Interviewer: An arginine sits on a loop of our target, a GTP cyclohydrolase from Pseudomonadota, at a site otherwise made of helices and strands.

The target sequence is: MFIVSLSYKVSIDQVEAHLEGHIAWLKSAYQREILLASGRKVPRTGGVLLARGDRATLEACLAEDPFKIHDLADYEIVEFEPSIAAPGLEGLLE

The starting minibinder, 89 residues long, is: SEHVRFLYRRSLRLVEEMEEMIEKYEAPELEPVVEAEREVIEEFRDLVENIERYSPEEARRRAFDLYFDVPEAHMFVELFVERLVRERQ

Computed backbone of the complex, before any changes:
Amino acid sequence: MFIVSLSYKVSIDQVEAHLEGHIAWLKSAYQREILLASGRKVPRTGGVLLARGDRATLEACLAEDPFKIHDLADYEIVEFEPSIAAPGLEGLLE
Amino acid sequence: SEHVRFLYRRSLRLVEEMEEMIEKYEAPELEPVVEAEREVIEEFRDLVENIERYSPEEARRRAFDLYFDVPEAHMFVELFVERLVRERQ
């Protein structure tokens, strides 16, 4: 399982220019069942993705993100093995 | 300011589309999502109506932050109804 941290390194005008493409990419990544959750950081300096699968598949998926293609954000990937989950979230352990 | 008003109008259209999808696919469980986005729309309207109280950079930042939430919610509704259609087959 992966935590992916996106940190914007360009102006919001540049980020917005690719926002619709980024949302379309998110939708595709959810449809492909690569993403489990996503959201904006607080404060809103970027985003966070919760992802599943193998690392090579995730990295190929991230390479298609317009924010990555246009170098709008720095990406950090943290891989972890979930060992415990709250009741109702046991699916994360699979 | 013209761009800020454009993003506001785009947001209104996206929420309208979410409401249309809920009705079309009979998904009333999504109403809380739409209600949350109506609150975002109200904040956006307040920004537009009081735009002179903000520097251009401030207004642009606030508009970007508000707009980003609406397409994300719209995407969620799309994914939800796609799953619902599959489950009803």

How do they meet?

Designer: Every structure and binding effect we discuss is computed, not measured. The binder's third helix runs from target I12, D13 and E16, past L19 and I23, to K27, Y30 and Q31. It also reaches target R40, on a strand, and that loop arginine, R44. The binder's first helix adds contacts with target E16. Each variant is compared with the parent, meaning the best design so far.

Interviewer: What's the verdict on R10P with D69Q?

Designer: Unfavourable, with much weaker predicted binding. Binder R10 only grazes target E20, but binder D69 forms salt bridges with target R40 and R44. The variant has no reliable placement on the target. Glutamine removes the charge and proline may distort the first helix, so either replacement could be responsible.

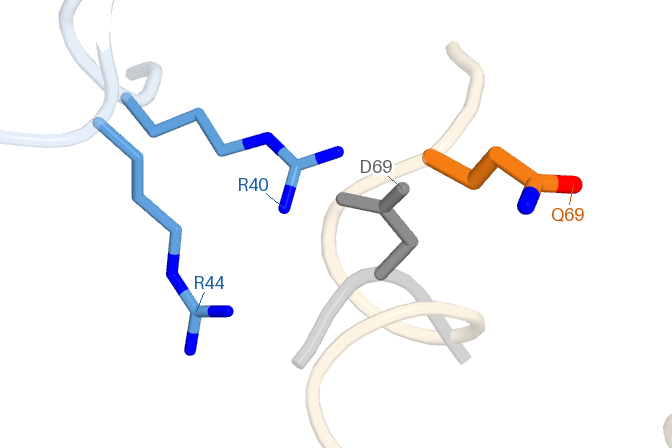
D69Q beside target R40 and R44, with the old side chain gray, the new one orange and target residues blue. Here and below, any dashes link polar atoms that lie close in one sampled model; a bond that most other predictions lack is treated as absent in the text.

Interviewer: Is the effect of E82Y on affinity positive, negative, or null?

Designer: Negative, in the prediction. Binder E82, late in the third helix, makes a salt bridge with target K27 and a hydrogen bond to Q31. With tyrosine the binding position becomes uncertain, perhaps because a neutral ring cannot replace that charge pairing.

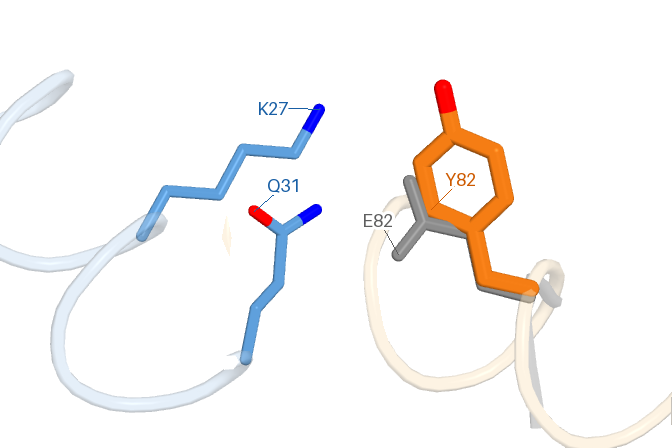
E82Y overlaid on the parent's pose, near target K27 and Q31.

Interviewer: Characterise the effect of R10K with E82H on binding.

Designer: Neutral: modelled binding is about the same, so the parent stays. Binder H82 loses its hold on target K27 and Q31, while binder K10 gains a salt bridge with target E20. Binder D65 and F68 also shift contacts from target R40 toward R44. The gains may offset the losses.

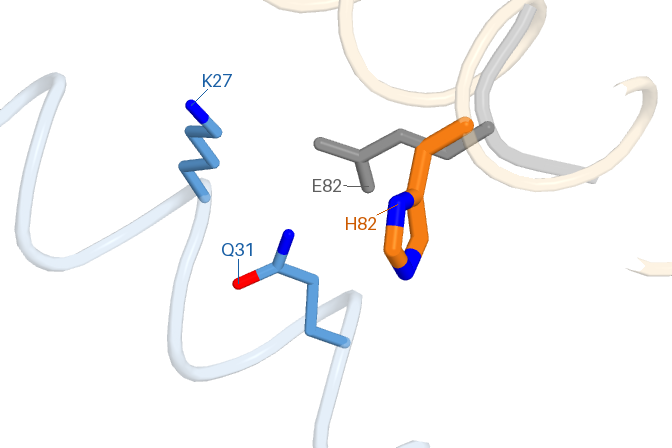
E82H with target K27 and Q31.

Interviewer: Does E72L with L79V disrupt association with the target?

Designer: Yes, predicted association is badly disrupted. In the parent, binder E72 merely brushes target I23, L26 and R40, whereas binder L79 rests against target K27 and Y30. No convincing complex emerges for the variant. Valine is shorter and less suited to a helix, but its effect cannot be separated from that of E72L.

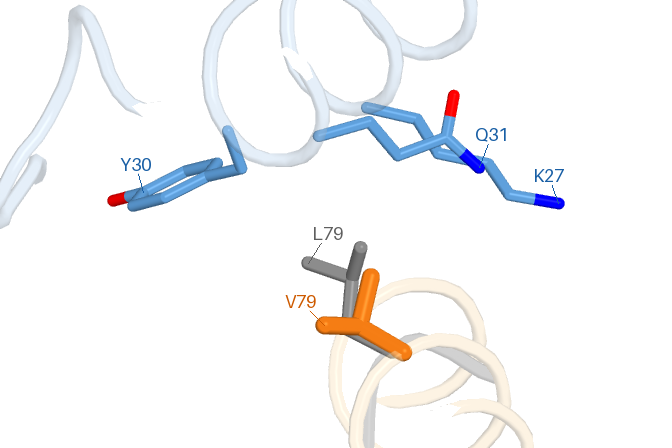
L79V overlaid on the parent's pose, near target K27, Y30 and Q31.

Interviewer: Might you tell me if L79E makes this a weaker binder?

Designer: Yes, it is expected to be far weaker, and no dependable arrangement remains. Leucine suits the ring of target Y30 and the hydrocarbon stem of K27. Glutamate probably pays a price for burying its charge there, even with a lysine nearby.

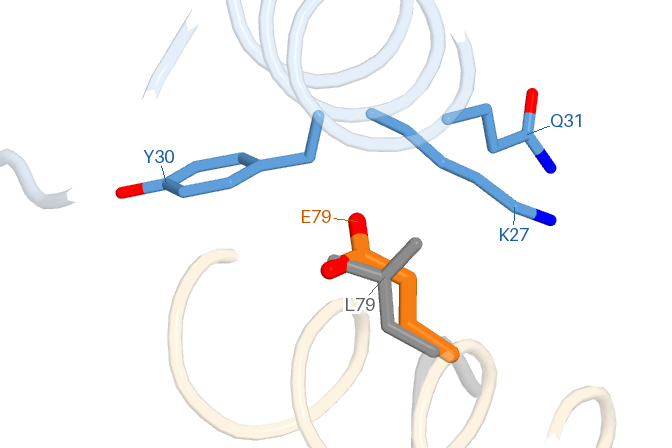
L79E overlaid on the parent's pose, near target K27, Y30 and Q31.

Interviewer: Is binding worse or better with L7F and F68L?

Designer: Much worse, as computed. Binder L7 touches target E16, and binder F68 lies against target L19 and R40. The variant cannot be placed with confidence. Crowding from the new ring and lost coverage from the old one are both plausible causes.

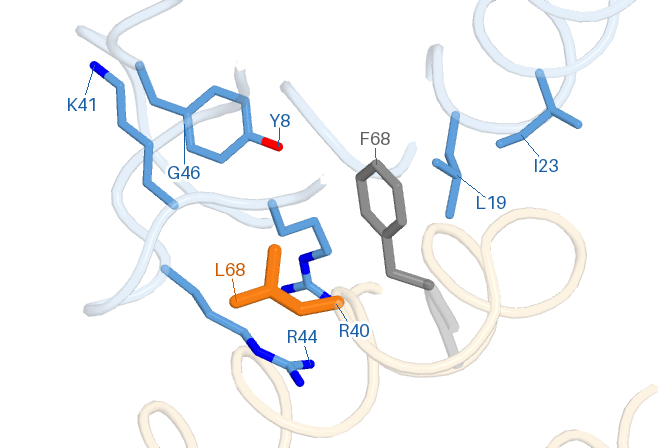
F68L overlaid on the parent's pose, amid target residues including L19, I23, R40 and R44.

Interviewer: What's the verdict on D65Q?

Designer: Unfavourable, with weaker predicted binding. Binder D65, in the third helix, makes backbone hydrogen bonds with target R40 and R44 and leans on R44. Glutamine leaves the pose unresolved, possibly because it gives up attraction to the arginines without adding much packing surface.

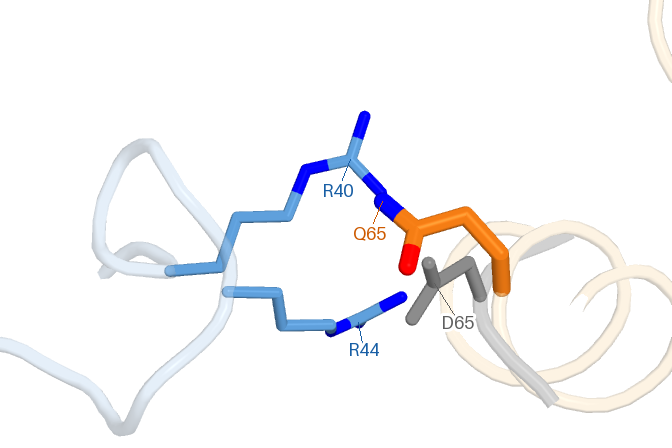
D65Q with target R40 and R44.

Interviewer: Is the effect of F64Y positive, negative, or null?

Designer: Essentially null for computed affinity, so it isn't kept. Binder F64 covers target I12, V15 and E16. Tyrosine covers I12, D13 and E16 and hydrogen-bonds to D13. Elsewhere, changes include a new hydrogen bond from binder Y67 to target E20 and a lost salt bridge from binder R60 to target E16. It looks like an even trade.

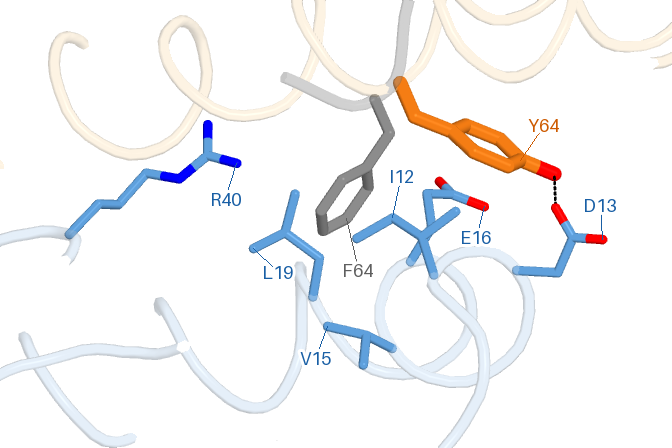
F64Y among target residues including I12, D13, V15 and E16.

Interviewer: How would you characterise the effect of D65K?

Designer: Unfavourable: predicted binding suffers greatly, and the binder finds no clear seat. Lysine puts a positive charge where aspartate meets target R40 and R44. Repulsion would explain why it fares worse than neutral glutamine.

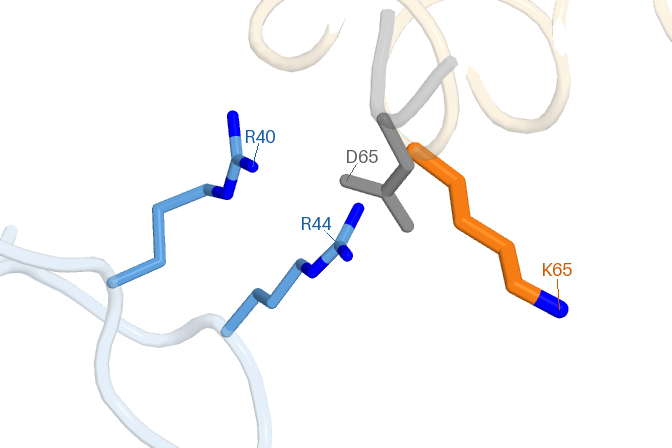
D65K with target R40 and R44.

Interviewer: Does E39D with D65W disrupt association?

Designer: No, association is strongly promoted in the prediction, and this becomes the parent. Binder W65 lies against target Y8 and R44, keeping a backbone hydrogen bond with R44, while binder F68 moves from target R40 to R44. A broad aromatic ring suits tyrosine and arginine, and may more than repay the lost charge. Binder position 39, in the second helix, has no lasting target contact before or after. Tryptophan is thus the likelier contributor, though no variant isolates it.

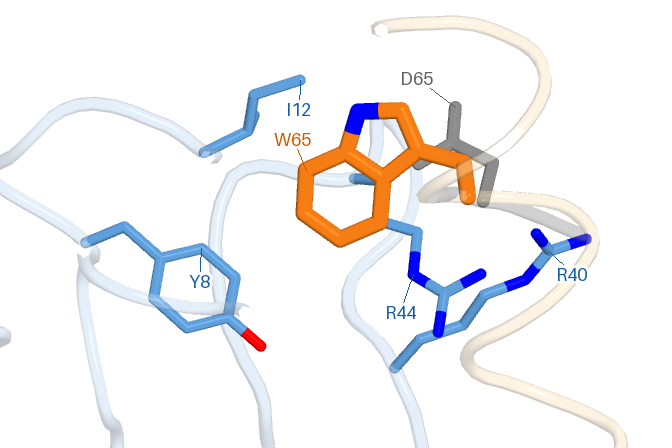
D65W with target Y8, I12, R40 and R44.

Interviewer: I was wondering whether R60Y makes this a weaker binder.

Designer: Not weaker; predicted to be stronger, in fact, and it is carried forward. Binder R60, early in the third helix, forms salt bridges with target D13 and E16. Tyrosine instead nestles against target I12, D13 and E16 and hydrogen-bonds to E16. Although binder L7 loosens its contact with E16, ring packing plus a hydrogen bond seems worth more here than the charge pairs.

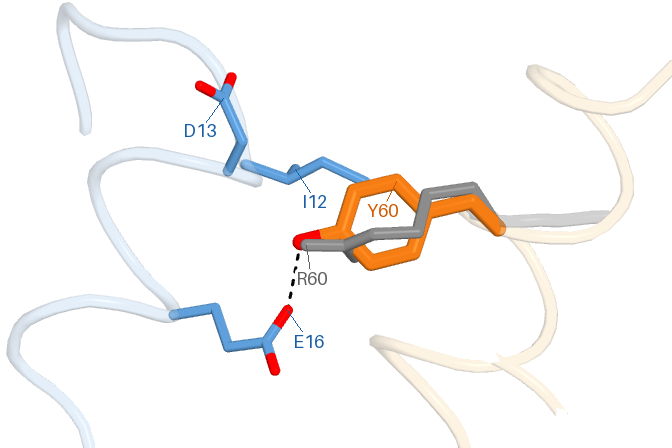
R60Y with target I12, D13 and E16.

Interviewer: Is binding worse or better with L7E and R10L?

Designer: Far worse, by prediction, with no trustworthy docking position. In this parent, binder L7 skims target E16 and binder R10 forms a salt bridge with target E20. Together the replacements add a negative charge and remove a positive one opposite those acids, and either could hurt.

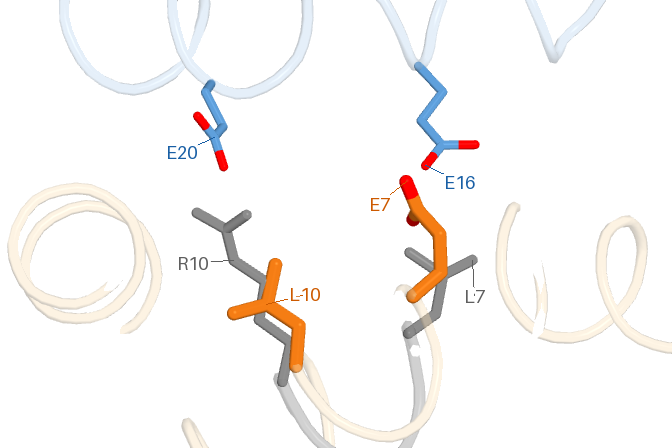
L7E and R10L overlaid on the parent's pose, near target E16 and E20.

Interviewer: What's the verdict on F6E?

Designer: Neutral. Modelled binding is about unchanged, and the parent stays. Neither side chain at this first-helix position steadily touches the target, which probably explains the tolerance.

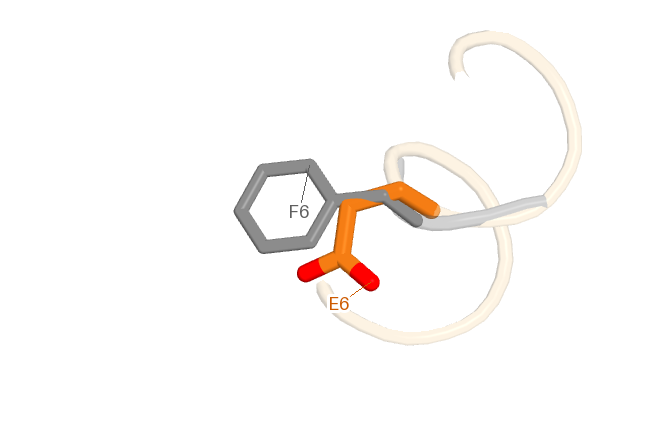
F6E, with no target residue close enough to be drawn.

Interviewer: Is the effect of F68V on affinity positive, negative, or null?

Designer: Negative, as modelled. Binder F68 now contacts the target's L19, R44 and F67. Valine keeps L19 and touches target R40, but loses the other two. It is probably too small to fill the same space.

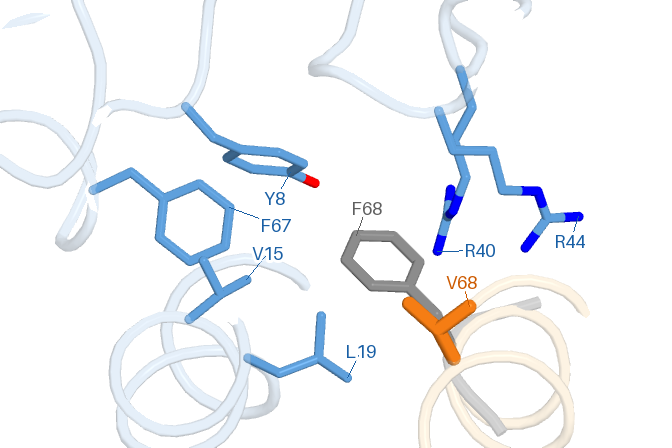
F68V among target residues including L19, R40, R44 and F67.

Interviewer: Characterise the effect of F68R.

Designer: Unfavourable: computed binding suffers. Arginine retains contact with target L19 and adds a hydrogen bond to target Y8, yet also loses target R44 and F67. Length and a polar bond apparently cannot substitute for the nonpolar ring.

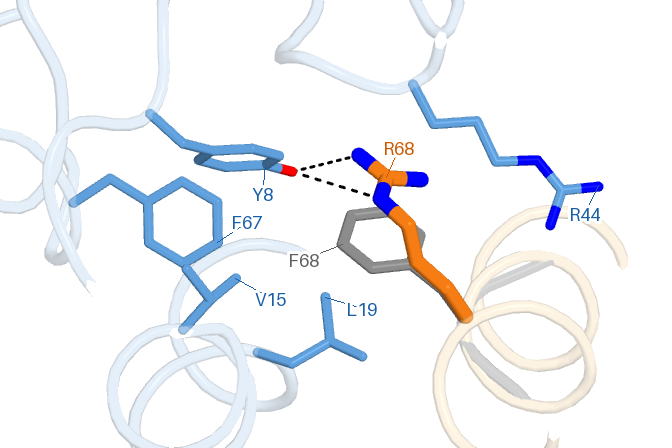
F68R among target residues including Y8, L19, R44 and F67.

Interviewer: Does Y60R with W65Y disrupt association?

Designer: Yes, severely, according to the prediction. Binder R60 regains its salt bridges with target D13 and E16, undoing the earlier improvement. Binder Y65 keeps the contacts tryptophan has in this parent with target I12 and R44, but loses target Y8 and the backbone hydrogen bond to R44. Binder F68 and E72 also lose packing. The smaller ring may well add to the cost of the reversal.

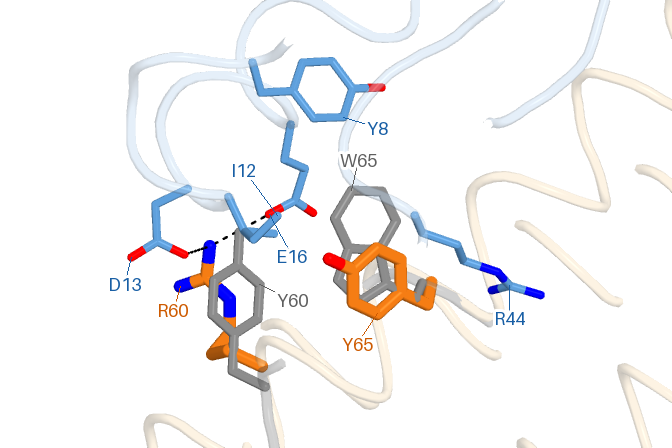
W65Y and Y60R with target Y8, I12, D13, E16 and R44.

Interviewer: Could you tell me if F64W makes this a weaker binder?

Designer: Yes, much weaker in the prediction. Binder F64 sits among target I12, V15, E16 and L19, and with tryptophan no credible fit appears. Since tyrosine is tolerated in the starting design, the space probably accepts a single ring but not a fused pair.

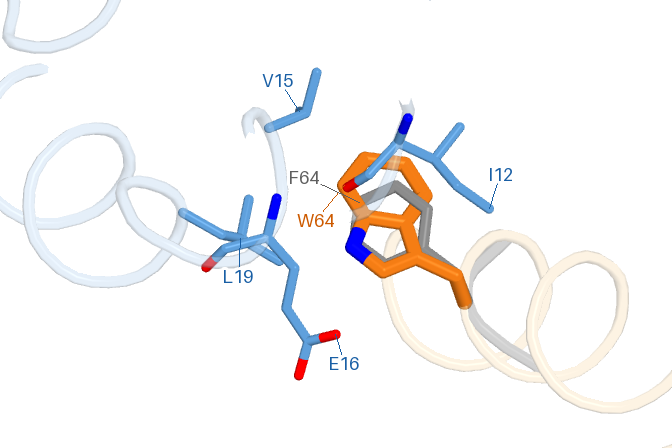
F64W overlaid on the parent's pose, near target I12, V15, E16 and L19.

Interviewer: Is binding worse or better with P71L?

Designer: Better, as predicted, and the replacement is kept. Binder P71 hardly reaches target L19 and I23, whereas leucine settles against both. Removing proline may also regularise the third helix. Nearby, binder Y67 gains a hydrogen bond to target E20, and binder F68 trades target R44 for I23, while binder W65 gives up target I12 and its backbone bond with R44.

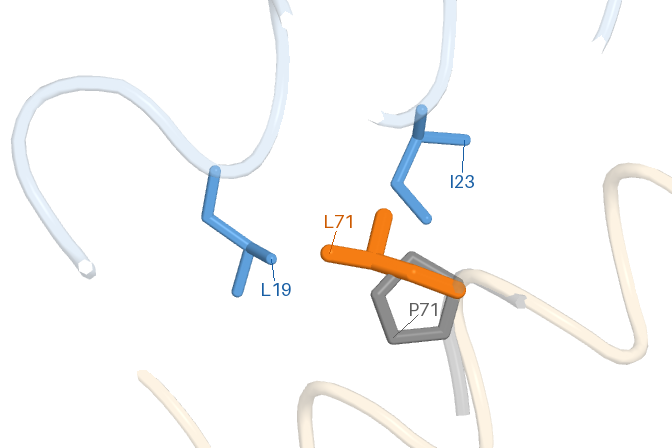
P71L with target L19 and I23.

Interviewer: Which design comes out best overall?

Designer: The one carrying E39D, R60Y, D65W and P71L. Its predicted binding is far better than the start's, and its interface is modelled with confidence.

Its sequence is: SEHVRFLYRRSLRLVEEMEEMIEKYEAPELEPVVEAERDVIEEFRDLVENIERYSPEEAYRRAFWLYFDVLEAHMFVELFVERLVRERQ

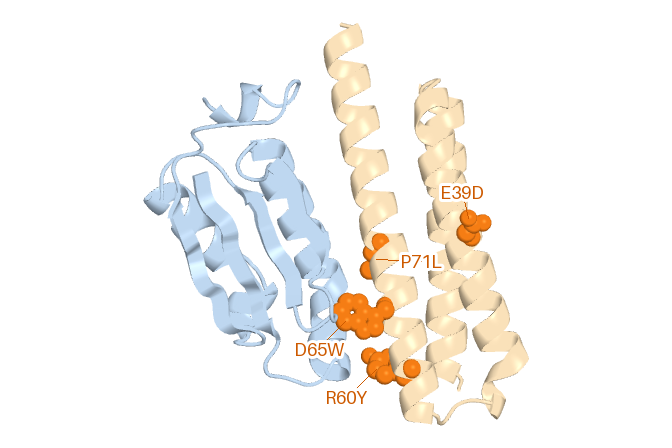
The whole final complex, with the target pale blue, the binder pale orange and side chains that differ from the start as orange spheres.

Interviewer: So what does this target want from a binder?

Designer: The predictions favour a helix carrying well-sized aromatic and nonpolar side chains. Binder Y60 and a single ring at 64 cover the target's I12 to E16 stretch. Binder W65 meets target Y8, R40 and R44, while binder F68 and L71 share target L19 and I23. Further along, binder M75 and L79 lie against target K27 and Y30.

Polar contacts complete the interface: binder H3 with target E16, binder Y67 with target E20, binder E72 with target R40, and binder E78 and E82 with target K27. Of those, only E82 is replaced on its own, and the comparison favours keeping it.

The predictions argue against tryptophan at binder position 64, glutamine or lysine at 65, valine or arginine at 68, glutamate at 79 and tyrosine at 82. Paired replacements also suggest caution with proline in the first helix, or a more acidic face opposite target E16 and E20. Charge matching alone is an incomplete guide, since at binder positions 60 and 65 the favoured design lays rings against charged target residues.